A tyrosine sits in the middle of the site studied here on Prp, a ribosomal processing cysteine protease from Oscillospiraceae. It shares a helical surface with leucines and a phenylalanine, bordered by charged residues and neighbouring strands. The binder was a 91-residue helical minibinder. All structures and binding effects described here were predicted by computation, and none was measured.

Target sequence, possibly one domain of the protein: MICADFFRNEHDRLVGFRITGHAGYADYGEDVCCASVSSAVMLTANTVTEAFKIKADVAVEENEIILRLENDSSEEGDKLILGLLTHLYFLAEEFSGRIKVTVRDN

Starting binder: SNRFMEALREGGGDPERIKELLLEAVDEFSPEDDRERFVKGALRAMALYASAKEDKRAMEELADFQNSVDEMSDEEVKERLRELIEELFSQ

In silico complex, binder last:
Amino acid sequence: MICADFFRNEHDRLVGFRITGHAGYADYGEDVCCASVSSAVMLTANTVTEAFKIKADVAVEENEIILRLENDSSEEGDKLILGLLTHLYFLAEEFSGRIKVTVRDN
Amino acid sequence: SNRFMEALREGGGDPERIKELLLEAVDEFSPEDDRERFVKGALRAMALYASAKEDKRAMEELADFQNSVDEMSDEEVKERLRELIEELFSQ
């Protein structure tokens, strides 16, 4: 199971996310779910840091990707992360039981 | 197409009309309907609306519902959807 945790601050702005785990489809020979999630996460992270030049701490490990905005008041960062949140919410419906999306206080 | 997405389209920019149509769609669901298709339609339409409004609290509640809906009875699903619709349009 992939767990996608999104963090919002006291002003209702998204300030980061943590993506962990595996989709579990590996038993059927192809992990399309993991690939779909990883592609969307990396696109978002690269867009934040490289296209928009928004300062963020990004940590990438084998089974974990973390992004945290340095400026928790970034309007553009909030919208980019919301785009990922919305996309993964829809992927969770497409890959039923393989993705769990949550939004938490930071 | 699904009734929830039609509610967004037919309501146009009128939140009160959209709310009314979403509630009608929930009320039309019966135990003999395809529950999975019904839930997917509702979740997609409500998440599109919440995301367009940048309403992160609503997105949180929709995500929590998505994560727990398989444990709910049909009646619990309908009641929770009504609550979510009321909250989404209370602002």

The binder began with its third and fourth helices against the site. Its L43, A47, L62, A63 and Q66 surrounded the tyrosine, target Y89, while its E54, K56 and E60 formed salt bridges with target K79, D78 and R8, respectively. Each variant was made from the best design so far and compared with it.

## Variant 1: R37A

R37, in the binder's third helix, had no steady contact with the target. With alanine in its place, the design was expected to bind about as well as before. A37 stayed clear of the target too, so the long, charged side chain probably contributed little to the interface. The change was not kept.

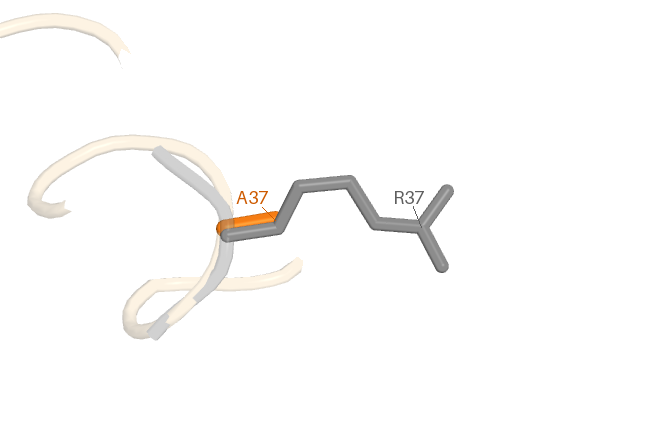
R37A, with no target residue near enough to draw; close-ups show the old side chain in gray, the new one in orange and target residues in blue. The close-ups each come from a single predicted structure, whose polar contacts are dashed; the text follows the consensus of the predictions, so the two can differ.

## Variant 2: S68A

This change removed a hydroxyl from the binder's fourth helix, where S68 made no lasting contact with the target. Predicted binding was essentially unchanged. Alanine generally suits a helix better than serine, but it found no partner on the target here, and the starting design remained the best so far.

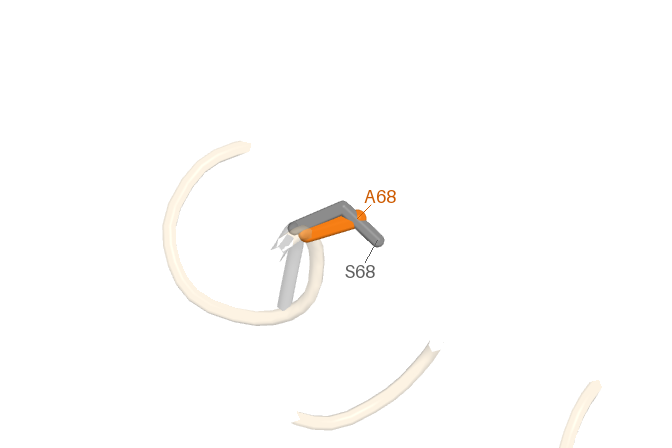
S68A, with no target residue close enough to appear.

## Variant 3: A47G, L48M, M59F, Q66R

In the binder's third helix, A47 had rested against target Y89 and F90, and L48 against F90. In the fourth, M59 had touched target L85, while Q66 lay against Y89 and E93, hydrogen bonding to the backbone of Y89 and to E93. Replacing all four gave what was expected to be a stronger binder, and it became the best design so far.

F59 spread across target L82, L85, T86 and Y89, a largely nonpolar patch well suited to an aromatic ring. M48 stayed on F90, and G47 only grazed Y89 and F90. R66 kept the hydrogen bond to the Y89 backbone and lay against Y89 and A92, giving up E93. Elsewhere, the binder's L43 gained a backbone hydrogen bond to Y89 and its K56 reached L82, while its R44 and S51 drew away from F90 and T86, respectively. Broader packing and a closer seat for Y89 are plausible reasons, but this variant could not apportion the credit.

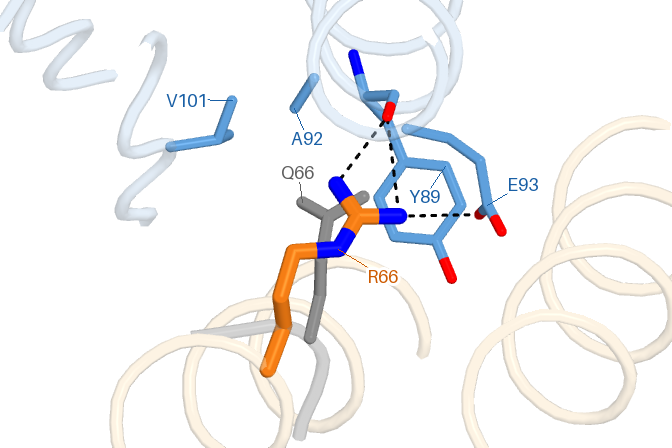
Q66R beside target Y89, A92, E93 and V101.

## Variant 4: E60L

The binder's E60, in the fourth helix, formed a salt bridge with target R8 and leaned on V103, both strand residues. The leucine variant was expected to be a far weaker binder and was dropped. L60 still touched V103, but the salt bridge was gone, and the binder's A63 lost contact with target V101. The charge pair probably helped anchor this helix to the strands, a job a nonpolar side chain could not take over.

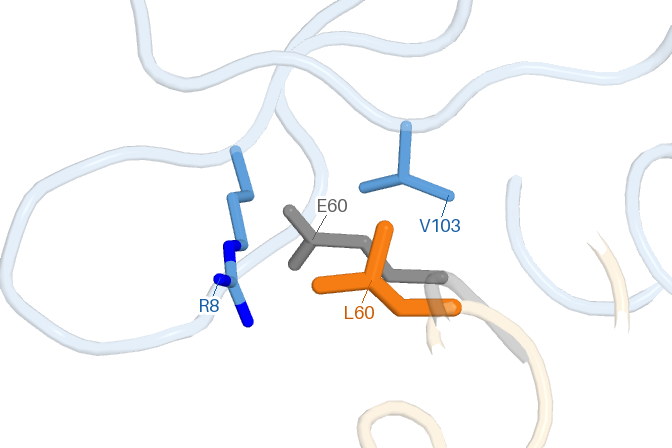
E60L with target R8 and V103.

## Variant 5: E54D

In the loop between the binder's third and fourth helices, E54 paired with target K79 and lay against L82. Shortening it to aspartate produced a predicted weaker binder, which was not kept. D54 retained both interactions, so the contacts alone did not explain the loss. Glutamate's extra methylene may have let it reach the lysine and cover the leucine more comfortably.

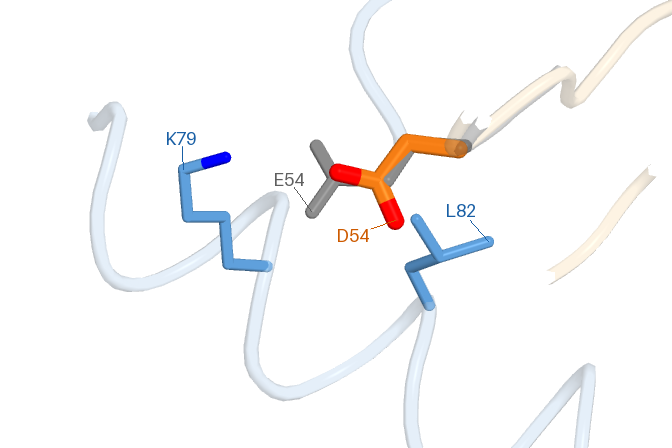
E54D next to target K79 and L82.

## Variant 6: S51N

S51, in the binder's third helix, only brushed target T86 in the best design so far. A weaker binder was expected with asparagine there, and serine stayed. N51 did settle against T86, but the binder's F59 lost its contact with target L85. The larger polar group may have disturbed the neighbouring nonpolar packing by more than its new contact was worth.

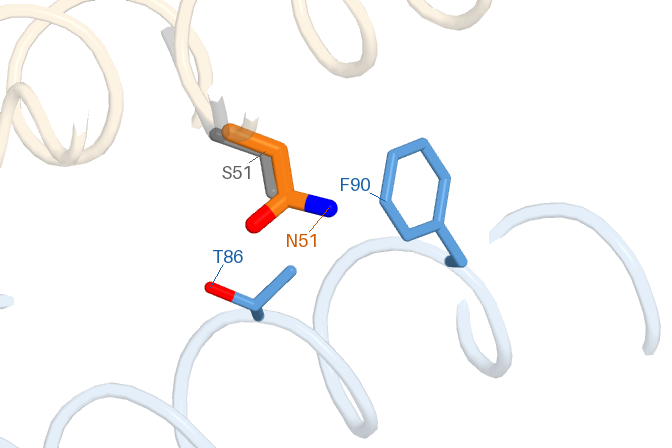
S51N near target T86 and F90.

## Variant 7: L43I, E54A, K56I, R66K

The binder's L43 made a backbone hydrogen bond to target Y89, and its E54 engaged K79 and L82. Its K56, in the fourth helix, paired with D78, hydrogen bonded to the D12 backbone and touched L14 and L82. Its R66 bonded to the Y89 backbone and lay on Y89 and A92.

With all four replaced, the design was expected to be a much weaker binder and was discarded. No reliable bound arrangement emerged, so there were no new contacts to read. Alanine and isoleucine cannot form the salt bridges that E54 and K56 had made, which is a likely contributor, though no single change could be blamed.

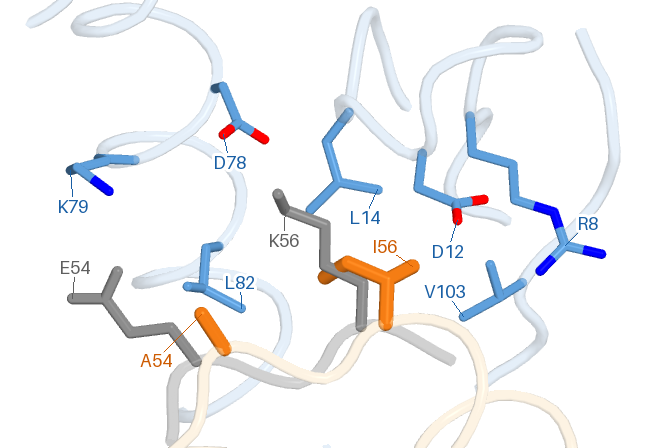
K56I and E54A, with target residues including D12, L14, D78, K79 and L82.

## Variant 8: L62V

L62, in the binder's fourth helix, rested against target Y89. Valine there was expected to make the binder neither stronger nor weaker, and it was not carried forward. V62 still reached Y89, suggesting that a smaller nonpolar group was enough. Other shifts may have cancelled out: the binder's S51 regained its hydrogen bond and packing with target T86, but K56 left target L82, A63 left target V101, and E54 came near the like-charged target D78.

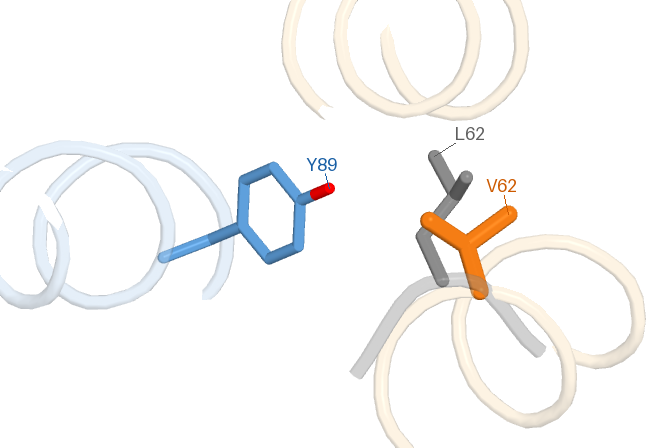
L62V against target Y89.

## Variant 9: R44H

R44, in the binder's third helix, made only glancing contact with target F90 and E93. The histidine variant was expected to be a stronger binder and took over as the best design so far. H44 packed against both residues and hydrogen bonded to E93, with no other contacts changing. A compact ring with polar nitrogens can lie against a phenylalanine while donating a hydrogen bond to a carboxylate, which probably suited this spot better than a long, flexible arginine.

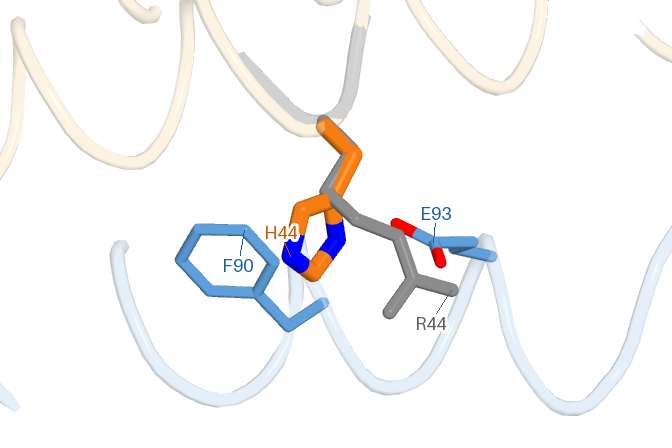
R44H beside target F90 and E93.

## Variant 10: E54K, R57A, E60M, R66P

Before these changes, the binder's E54 engaged target K79 and L82, and its E60 engaged R8 and V103. Its R57 sat near the like-charged R8, and its R66 lay along Y89 and A92, bonded to the Y89 backbone. The combination was expected to be a far weaker binder and was set aside.

The prediction gave no dependable placement on the target. Removing R57 might have eased a repulsion, but K54 reversed a charge that had faced a lysine, M60 could not pair with R8, and proline tends to break a helix. Any of these could have outweighed that relief.

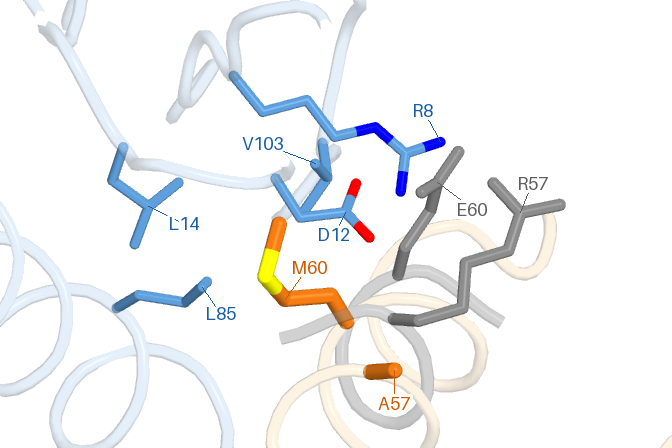
E60M and R57A, with target R8, D12, L14, L85 and V103.

## Variant 11: N67V

The binder's N67, in the fourth helix, touched target K100 and hydrogen bonded to the backbone of V101. Swapping it for valine led to an expected weaker binder, so asparagine was retained. V67 kept the K100 contact, and the binder's K56 picked up packing with target D12, but the bond to V101 disappeared. Valine's side chain has no polar group to offer the strand's backbone, which likely accounted for the loss.

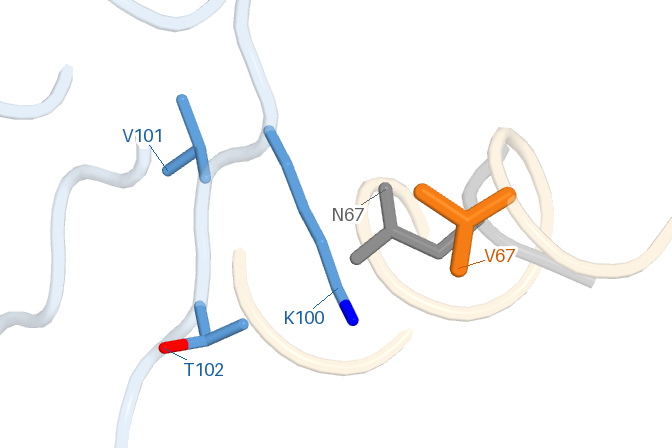
N67V alongside target K100, V101 and T102.

## Variant 12: K40L

K40, in the binder's third helix, just skimmed target E93. With leucine there, the design was expected to be a much weaker binder, and the change was rejected. L40 had no steady target contact, and the binder's R66 slipped off target A92. Such small differences did not explain so large a drop. The lysine may have supplied a useful positive charge near E93 or supported the binder's own structure.

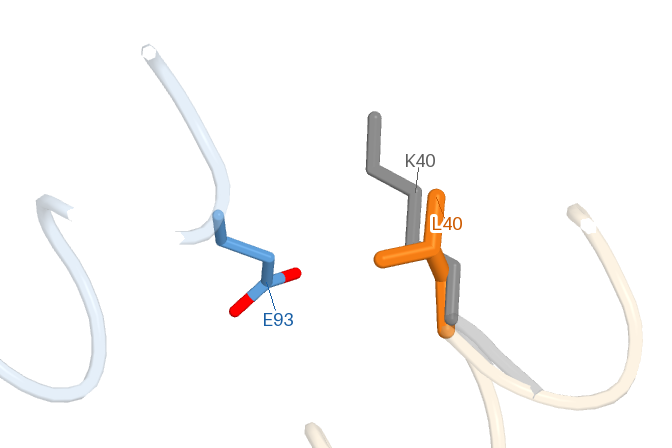
K40L near target E93.

## Variant 13: F29Y, K40R, E54L, F59M

The binder's F29, in a loop, had no steady target contact, and its K40 lightly touched target E93. Its E54 engaged K79 and L82, and its F59 covered L82, L85, T86 and Y89. A far weaker binder was expected from changing these together, and none was kept.

Y29 stayed off the target, and R40 gained packing and a salt bridge with E93. However, L54 kept only the L82 contact, while M59 lost L82 and held the rest of its patch. The missing K79 salt bridge and thinner packing may have outweighed the gain, although the effects could not be separated.

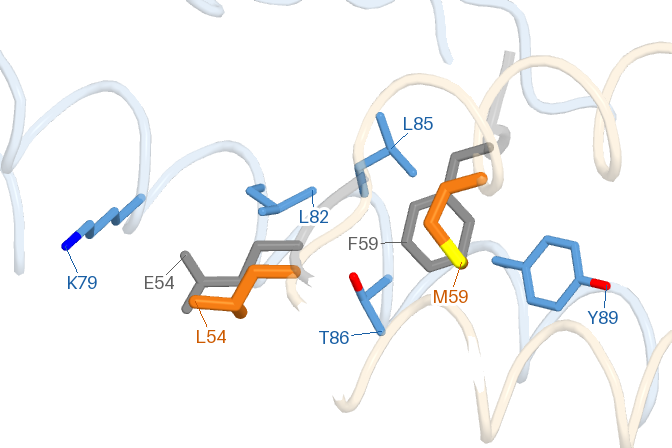
F59M and E54L with target K79, L82, L85, T86 and Y89.

## Variant 14: F59Y

This change added a hydroxyl to the binder's F59, the ring lying across target L82, L85, T86 and Y89. The result was expected to be a weaker binder, so phenylalanine stayed. Y59 touched the same residues and the binder's K56 gained packing with target D12, leaving no lost contact to explain the outcome. The hydroxyl made no hydrogen bond to the target, and burying it in a mostly nonpolar patch may have been costly.

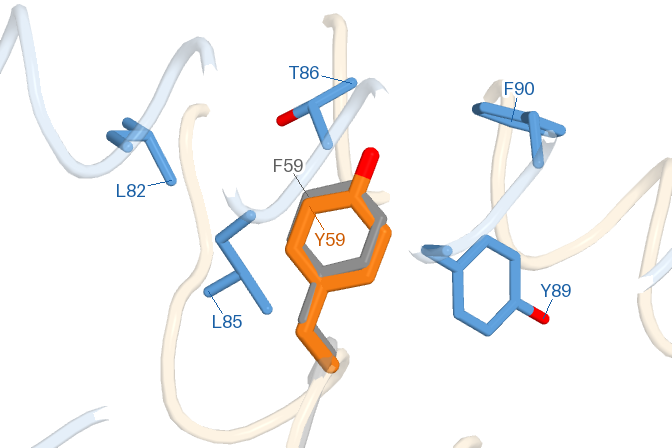
F59Y among target L82, L85, T86, Y89 and F90.

## Variant 15: G47L, F59M, E60D, N67D

The binder's G47 had grazed target Y89 and F90, and its F59 had covered L82, L85, T86 and Y89. On the strand side, its E60 engaged R8 and V103, while its N67 touched K100 and bonded to the V101 backbone. This variant was expected to be a far weaker binder and went no further.

No trustworthy complex was predicted. Leucine may have crowded the target's aromatic rings, methionine may have covered less surface, and D60 had a shorter reach toward R8. D67 also lacked asparagine's hydrogen bond donor. Which of these mattered remained unresolved.

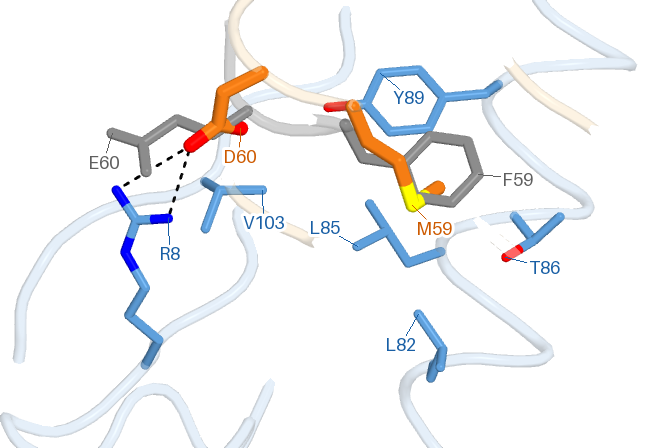
F59M and E60D with target R8, L82, L85, T86, Y89 and V103.

## Variant 16: G47A

G47, in only faint contact with target Y89 and F90, was returned to the starting alanine. That single methyl group was expected to make a weaker binder, and glycine was kept.

A47 packed against both rings, but the binder lost the L43 backbone hydrogen bond to Y89, along with the contacts of A63 with target V101 and R66 with target A92. Its S51 regained a hydrogen bond to target T86, while its E54 and D55 approached the like-charged target D78 and D12. Glycine probably let the helix sit closer to Y89, which suggests that A47G contributed to the gain in variant 3.

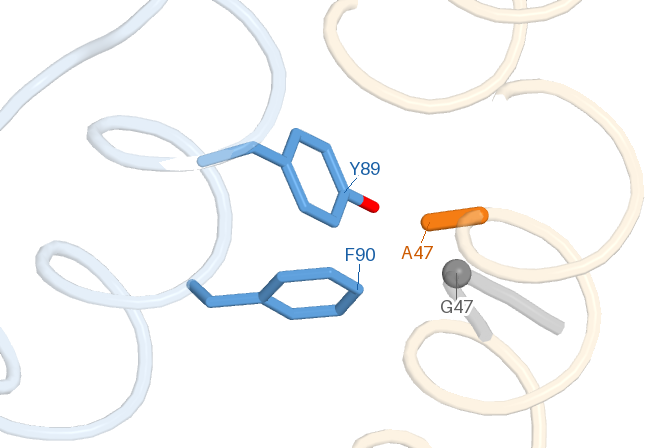
G47A facing target Y89 and F90.

## Variant 17: E54L

Here the binder's E54, which paired with target K79 and touched L82, became leucine with no accompanying change. The prediction was for a weaker binder, and it was not adopted. L54 stayed on L82 but could not form the salt bridge. The binder's F59 also lost L82, while its K56 gained packing with target D12. Together with E54D, this suggested that the position needed both the charge and the length of glutamate.

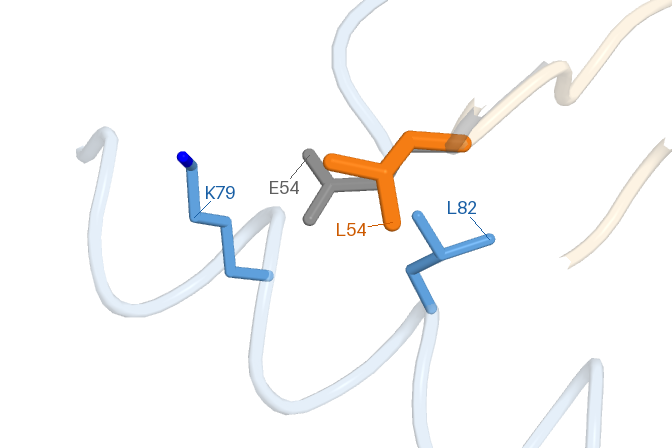
E54L beside target K79 and L82.

## Variant 18: R37K, H44R, G47A, R66Q

The binder's R37 had no steady target contact, its H44 packed on target F90 and E93 and bonded to E93, and its G47 skimmed Y89 and F90. Its R66 lay on Y89 and A92 and bonded to the Y89 backbone. The changes, three of them reversions, were expected to give a much weaker binder and were discarded.

K37 remained off the target. R44 touched F90 and formed a salt bridge with E93, and A47 packed on Y89 and F90, but Q66 only brushed Y89, A92 and E93. The binder lost its hydrogen bonds from positions 43 and 66 to Y89 and from N67 to V101, as well as A63's packing on V101. Its S51 returned to target T86, and its E54 neared target D78. The pattern resembled that of G47A alone, with further losses that could not be assigned to one change.

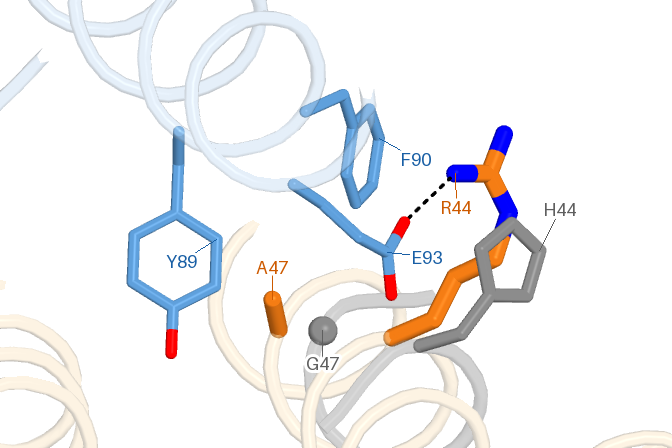
H44R and G47A with target Y89, F90 and E93.

## Variant 19: A25L

A25 lay in the binder's second helix, with no steady target contact. The leucine variant was expected to be about an equal binder and was not kept. L25 also stayed away from the target, so the extra bulk apparently had little bearing on the interface.

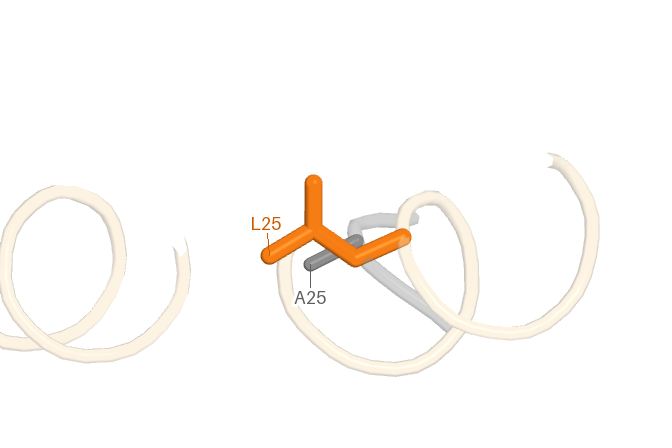
A25L, with no target residue within drawing range.

## The final design

The best design overall was variant 9, which carried R44H, A47G, L48M, M59F and Q66R. It was expected to be a stronger binder than the starting design, and its interface was predicted with confidence.

Final binder: SNRFMEALREGGGDPERIKELLLEAVDEFSPEDDRERFVKGALHAMGMYASAKEDKRAFEELADFRNSVDEMSDEEVKERLRELIEELFSQ

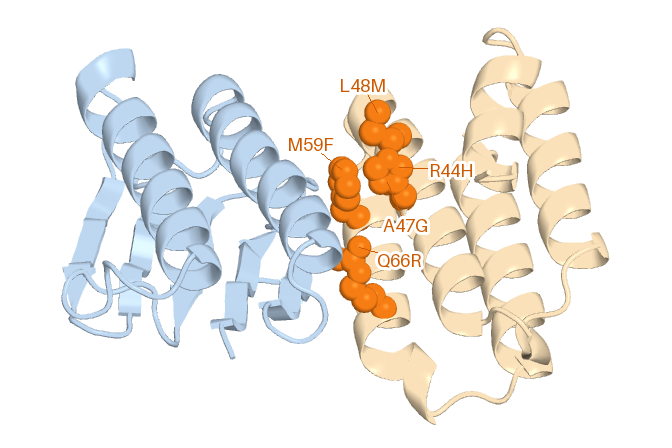
The whole final complex, with the target in pale blue, the binder in pale orange and side chains that differ from the start as orange spheres.

## What this target wants

The predictions favored a close fit around target Y89 and F90. On the binder, that meant glycine at 47 to leave room, histidine at 44 to meet F90 and E93, and phenylalanine at 59 across L82, L85, T86 and Y89. Leucine or valine served at 62. M48 and R66 belonged to the favored combination, but neither was tested alone.

Around that core, the predictions favored specific polar partners: glutamate at binder position 60 for target R8, glutamate at 54 for K79, and asparagine at 67 for the V101 backbone. Lysine at 40 was strongly preferred to leucine, for unclear reasons. The binder's K56 paired with target D78 and the D12 backbone, though its contribution was never isolated.

The changes to avoid, by these predictions, were nonpolar replacements for those polar partners, a shorter acid at 54, added bulk at 47 or 51, and a hydroxyl on the ring at 59. Single changes at binder positions 25, 37 and 68, away from the target, made no clear difference. An added local contact was often a poor guide, because a larger side chain could gain one while loosening the fit elsewhere.